User: An arginine beside a phenylalanine in a loop marks the site on this Planctomycetota phosphoesterase.

Target: MAIVGLLSDSHGRADVTRRAVGVLIERGAEVLIHLGDVCGEQVVEAMVVGLDDAGRTKPTVHMVYGNCDFRTEGLTRYAEHLGVQVDDPAGRIELDGKTIVFTHGHIERLMRSALAEGVDYLCHGHTHVVRDERIDKTRVINPGALFRAARYTVGVLDTQADRLEIVQVPPQ

Starting minibinder: QSYEDDYRYYSDFLRQYGDRLSPEDRQFIQRLLQALRQRMGQRDSPEADRLDDEFYRRFGRRLGEFNNKYGDELDELYRQ

Predicted structure:
Amino acid sequence: MAIVGLLSDSHGRADVTRRAVGVLIERGAEVLIHLGDVCGEQVVEAMVVGLDDAGRTKPTVHMVYGNCDFRTEGLTRYAEHLGVQVDDPAGRIELDGKTIVFTHGHIERLMRSALAEGVDYLCHGHTHVVRDERIDKTRVINPGALFRAARYTVGVLDTQADRLEIVQVPPQ
Amino acid sequence: QSYEDDYRYYSDFLRQYGDRLSPEDRQFIQRLLQALRQRMGQRDSPEADRLDDEFYRRFGRRLGEFNNKYGDELDELYRQ
């Protein structure tokens, strides 16, 4: 009974990221996964600042790095200090008996490896294009982007129900 | 997103919104555009990979900050 919130490709846009996290929290996300091209501490802050109004309880927050994220040792230390788990170049979690692998999508070998393993969900970003596709056993998901896209979107994934909803982030 | 797409996008941004930029941000975007133009001329070579790494090392963090600071203007431009 866990809702996974998926967001990606912020490219420094803390304002849009904060609104995106707000949408995901409202939809009941208990896990947040940022799928890369974070591009700044302000984006990491946006993912946790929106979570503090509930006191001690907050969603687990994961992130990976994209092709535009570079010299990331300082950003990783900062993210971990704020309680964000950095899973570079790929992450993996188990929820409701389902395996979720996530990576940015710019490293083709990692994408192919997850598909060959037959994981339940492969979540990625990079293309700035929403994707919901079944390849053999795997549901491959891109929630869309939070920069340079016709509409900014996030993904709300119910792993127990195997249901994905793509939700638009309000422009302002 | 290619270096050509980035060059076009930020060139248009400078042309349309340049008067709204601080002097420091105008200088940054001008340096960014110069670097992007140099990268556009590079194709499949071992030098290209090294230059990609150097480009993002030099510009990545500051570009993220720029995108955040001028996000409304960048969105307005994209919708055109």

How does the binder sit?

Reply: Its third helix lies across the target's loops, while its first helix and N-terminus reach target R148. All structures here are models, and computation rather than experiment decides whether binding rises, falls or holds. Each step makes substitutions in the reference, the best binder so far.

User: Does binding rise after D53F+R57E+D75E+Y78W, all in helix 3? D53 has no steady contact; R57 lies against target R71, D75 binds target R13 and Y152, and Y78 rests on target R148 and A149.

Reply: No, it is predicted to fall sharply. W78 keeps its packing, but E75 loses the salt bridge to R13 and the hydrogen bond to Y152, perhaps because glutamate is too long.

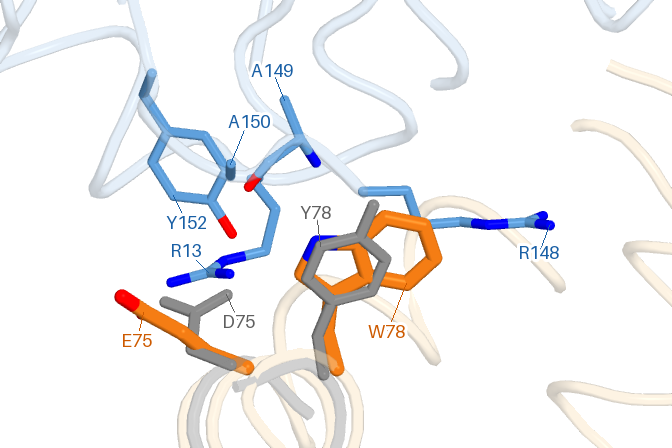
Y78->W and D75->E near target R13, R148 and Y152, with old side chains gray, new ones orange and target residues blue. Only one of the repeated predictions is pictured each time, with dashes for its possible hydrogen bonds; a bond that most other predictions lack is treated as absent in the text.

User: Does Y9->R + N67->H + G71->A improve on the reference? Y9, in helix 1, leans on target R148. In helix 3, N67 hydrogen-bonds to the backbone of target H11 and touches target F147, while G71's backbone bonds to target R13.

Reply: No, predicted binding declines steeply, with no reliable pose. Arginine facing R148 may be repelled.

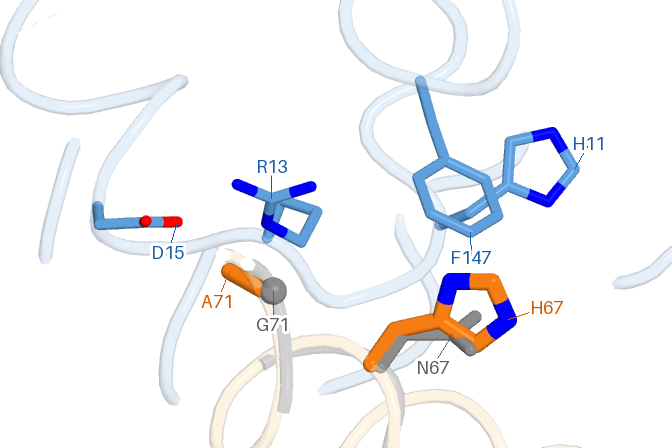
N67->H and G71->A on the earlier pose, near target H11 and R13.

User: Does Y9->D + N67->Q + G71->D + L74->W hurt or help? L74, also in helix 3, packs against target F147.

Reply: It hurts badly in the prediction, and placement is uncertain. Larger side chains may crowd the approach to F147 and R13.

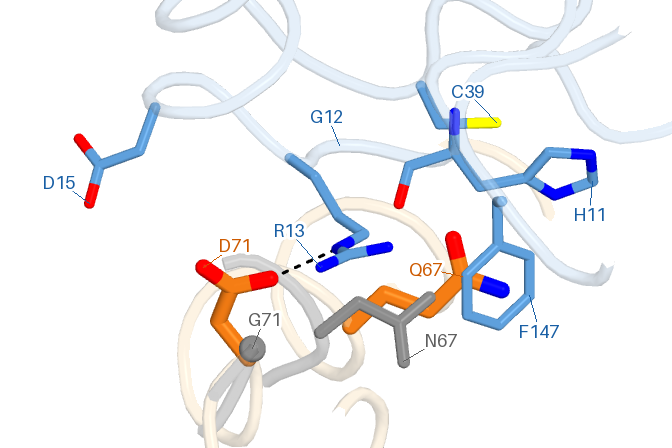
N67->Q and G71->D near target H11, R13 and F147.

User: Does M40->G + N68->D + G71->F + D72->G reduce binding? M40, in helix 2, makes no lasting contact. N68 covers target G12 to A14, bonding to A14's backbone, and D72 sits near like-charged target D15.

Reply: Yes, the expected loss is large, and no clear pose emerges. Aspartate lacks asparagine's side-chain hydrogen-bond donor, and new glycines may loosen the helices.

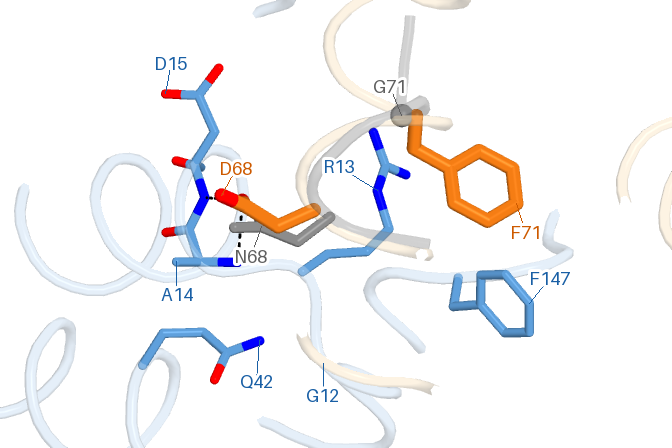
N68->D and G71->F near target R13, A14 and D15.

User: Is Q1->K + Y9->F + Y56->H + N68->P a stronger or weaker candidate? Q1 hydrogen-bonds to target R148, and Y56, in helix 3, meets target C68.

Reply: Much weaker, the model suggests, with no settled arrangement. Proline plausibly disrupts helix 3 where it meets target A14.

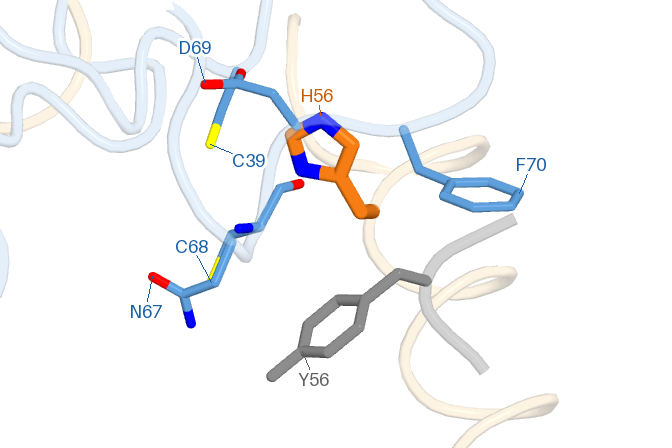
Y56->H on the earlier pose, near target C68 and F70.

User: Does binding rise after E65->Q + N67->P + Y78->R? E65, in helix 3, only grazes target Q42.

Reply: No, computed binding plunges and the pose is unreliable. Proline cannot supply the bond to target H11, and R78 would put positive charge beside target R148.

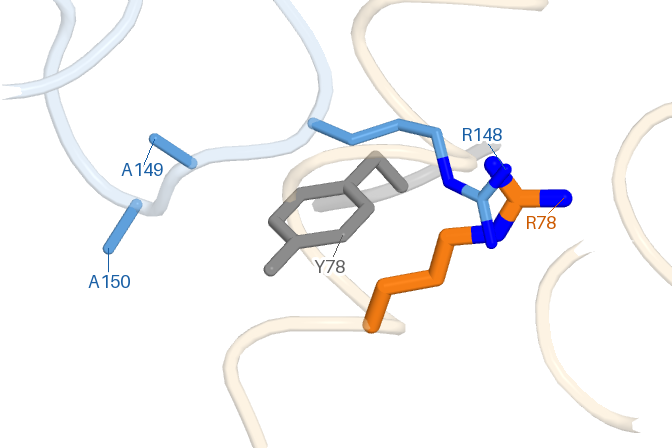
Y78->R on the earlier pose, near target R148 and A149.

User: Is binding improved by Y9->W + N67->W + D72->Q, at the positions facing target R148, H11 and D15?

Reply: No, it is predicted to decline greatly, leaving no convincing pose. Any relief of repulsion near D15 may be outweighed by bulk replacing the binder's small, polar N67.

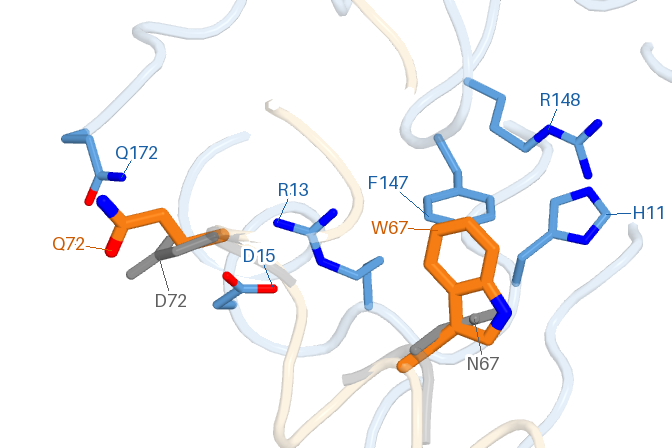
N67->W and D72->Q on the earlier pose, near target H11, D15 and F147.

User: Does Q30->R + E73->L + R79->N hurt or help? Q30 is in helix 2, the others in helix 3, and none steadily touches the target.

Reply: It helps in the prediction, so all three carry into a new reference. N79 merely brushes target A150, and binder N68 stops packing on target A14. The contacts don't explain the gain.

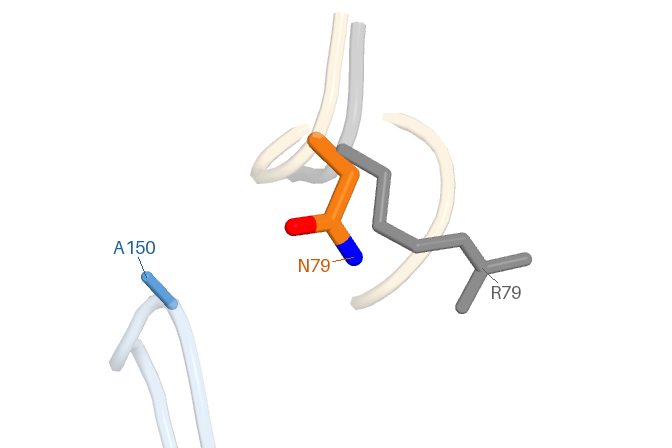
R79->N near target A150.

User: Does Y9->N + Y10->E + R61->P + G71->R reduce binding? Y10 skims target F147 and R148. In this reference R61, in helix 3, forms a salt bridge with target E41 and lies on target F70.

Reply: Yes, severely in the model, which cannot place the binder reliably. Proline forfeits that charge pair and probably kinks the helix.

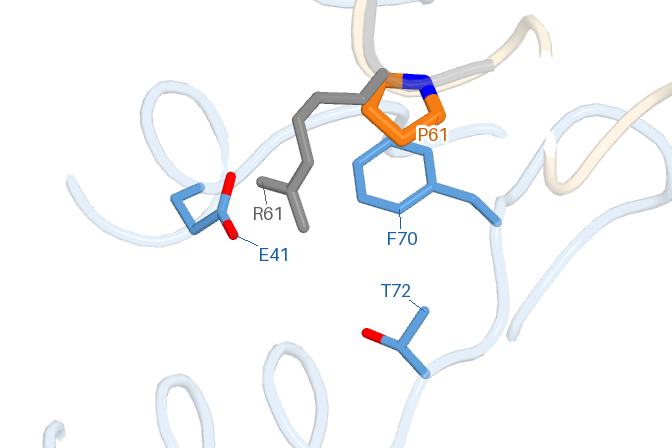
R61->P on the earlier pose, near target E41 and F70.

User: Is R57->Y + G60->E + E65->G + Y78->F stronger or weaker? R57 and G60 now just graze target F70.

Reply: Weaker, by prediction. Y57 packs against target R71, F78 keeps its contacts, and E60 bonds to the backbone of target D69 and F70. But E60 also approaches D69's negative charge, and binder R61 leaves F70, costs that may outweigh the added contacts.

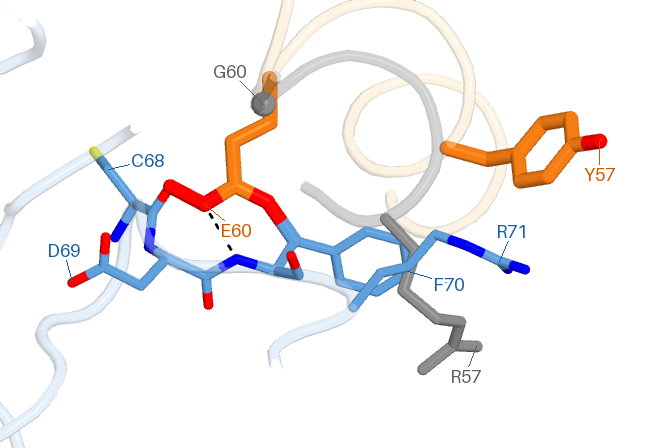
G60->E and R57->Y near target D69, F70 and R71.

User: Does binding rise after Y10->I + R61->Y + N68->R? N68 currently touches target G12 and bonds to target A14.

Reply: No, a steep fall is predicted, without a dependable pose. Tyrosine cannot form the salt bridge to target E41, and arginine may be too long for position 68.

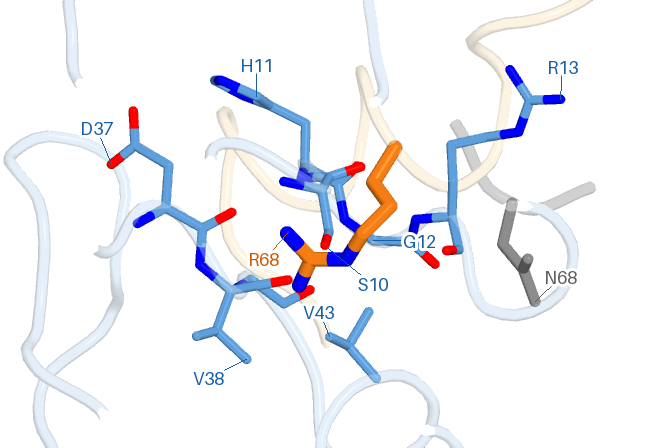
N68->R on the earlier pose, near target H11, G12 and D37.

User: Does Q1->Y + D53->V + Y56->F + G64->H improve on the reference? Here Q1 bonds to target H128 and R148, D53 pairs with target R71, Y56 rests on target N67 and C68, and G64, in helix 3, skims target H11, G12, C39 and Q42.

Reply: No, modelled binding declines sharply and the pose is unresolved. There may be no room for histidine at 64.

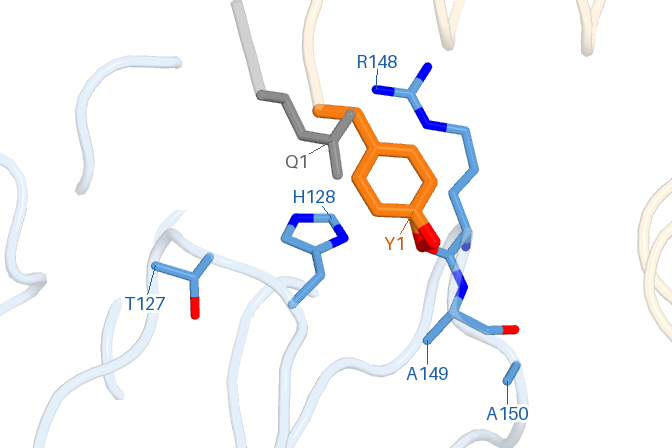
Q1->Y near target H128 and R148.

User: Does Y56->D + L73->R + Y78->L hurt or help? L73 has no steady partner, while the tyrosines pack at opposite ends of the site.

Reply: It is expected to hurt greatly, with no firm placement. Losing both rings probably weakens the packing at each end.

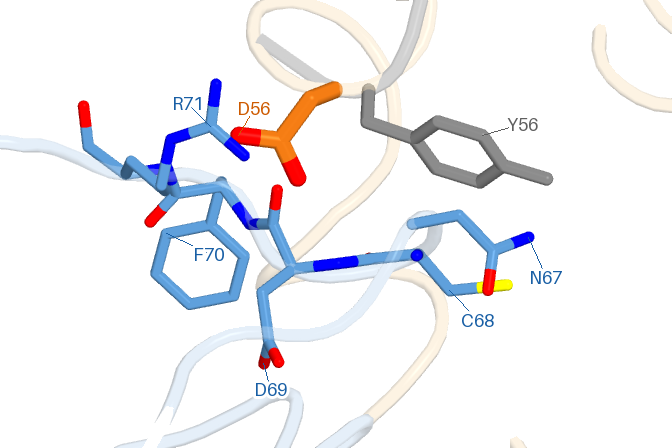
Y56->D on the earlier pose, near target C68 and D69.

User: Does Y56->T + E65->F + G71->A + Y78->D reduce binding? It alters those tyrosines and the glycine beside target R13.

Reply: Yes, heavily, the prediction says, and the pose is doubtful. Aspartate could attract target R148, but presumably offers too little packing surface.

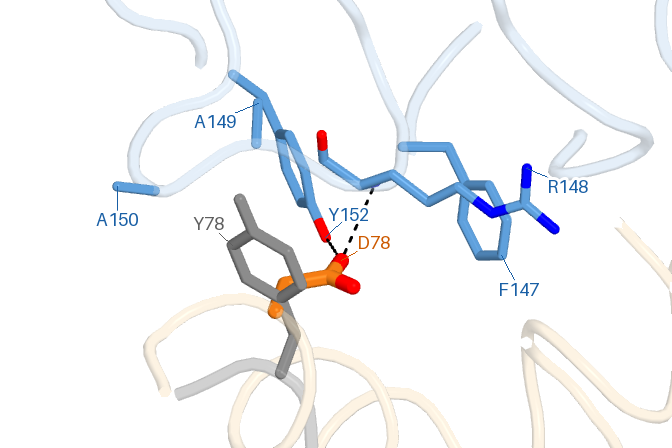
Y78->D near target R148 and A149.

User: Is Y56->I + G64->L + D72->M + D75->E stronger or weaker? These positions face target C68, Q42, D15 and R13, respectively.

Reply: Far weaker in the model, with no trustworthy pose. Leucine may crowd position 64, and E75 may miss R13, as in the first step.

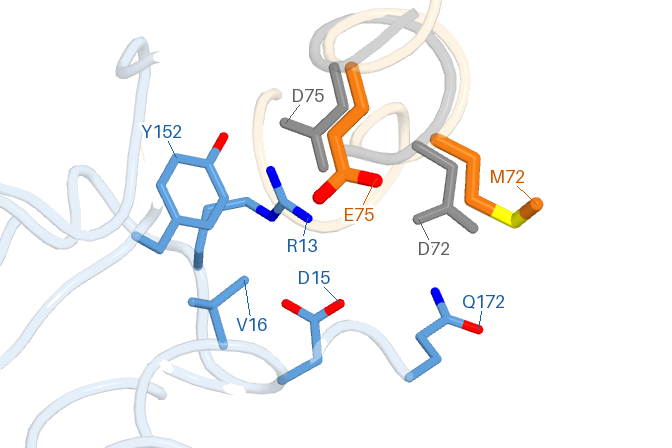
D75->E and D72->M on the earlier pose, near target R13, D15 and Y152.

User: Does binding rise after Q1->N + Y9->E + D53->N + N67->D? The old residues touch target H128, R148, R71, H11 and F147.

Reply: No, predicted binding falls a long way, and the binder docks differently. Its N1, E9 and D67 have no steady contacts, while N53 reaches target A149 and A150. The lost contacts probably helped fix the orientation.

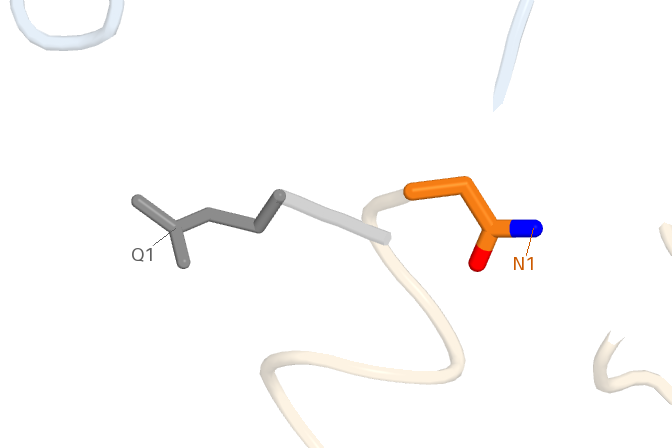
Q1->N with the old binder laid onto the new pose, and no target residue close enough to draw.

User: Is binding improved by Y56->D + N68->R + D72->G + Y78->L, at the positions facing target C68, A14, D15 and R148?

Reply: No, the computed decline is large, with no credible pose. Removing both rings and N68's amide likely strips support along helix 3.

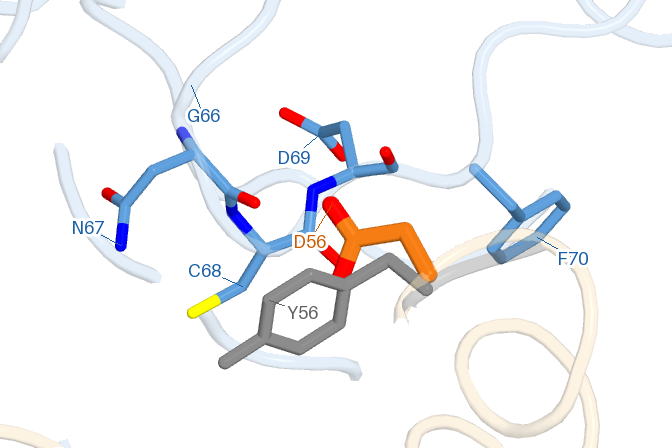
Y56->D on the earlier pose, near target N67, C68 and D69.

User: Does Y9->F + G41->A + D53->R + E65->Q hurt or help? Y9 leans on target R148, G41 in helix 2 has no steady contact, D53 pairs with target R71, and E65 grazes target Q42.

Reply: It helps, by prediction, and all four enter the reference. F9 still packs on R148, so the hydroxyl seems dispensable. R53 gives up the salt bridge, Q65 still grazes Q42, and binder G64 regains a backbone hydrogen bond to Q42. Alanine may steady helix 2, but no substitution can be credited alone. Y9->F and E65->Q also appear in losing steps, each alongside a proline.

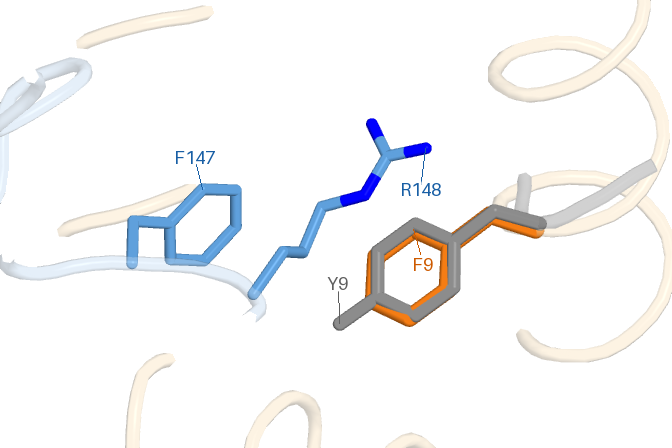
Y9->F near target F147 and R148.

User: Which design is best overall, and what does this target want?

Reply: The best carries Q30->R + E73->L + R79->N and Y9->F + G41->A + D53->R + E65->Q. It is predicted to bind far better than the start, with a confidently modelled interface.

Final binder: QSYEDDYRFYSDFLRQYGDRLSPEDRQFIRRLLQALRQRMAQRDSPEADRLDREFYRRFGRRLGQFNNKYGDLLDELYNQ

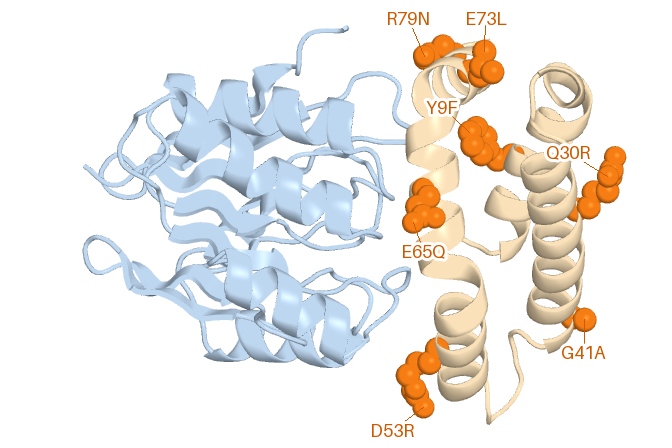
The final complex, target pale blue and binder pale orange, with changed side chains as orange spheres.

The predictions favor keeping helix 3's contacts, though grouped substitutions make each preference an inference. Target R148 suits the binder's acidic D6 and aromatic rings at 9 and 78. Binder Y56 packs on target N67 and C68, and L74 on target F147. Binder N67 and N68 offer short amides to the backbone of target H11 and A14, while glycines at 64 and 71 let the helix approach closely. Binder R61 pairs with target E41, and D75 with target R13 and Y152.

The predictions disfavor prolines in helix 3, bulk at 64, 67, 68 or 71, a longer acid at 75, and loss of the aromatic rings. The modelled gains come from changes at the margins that leave this core in place.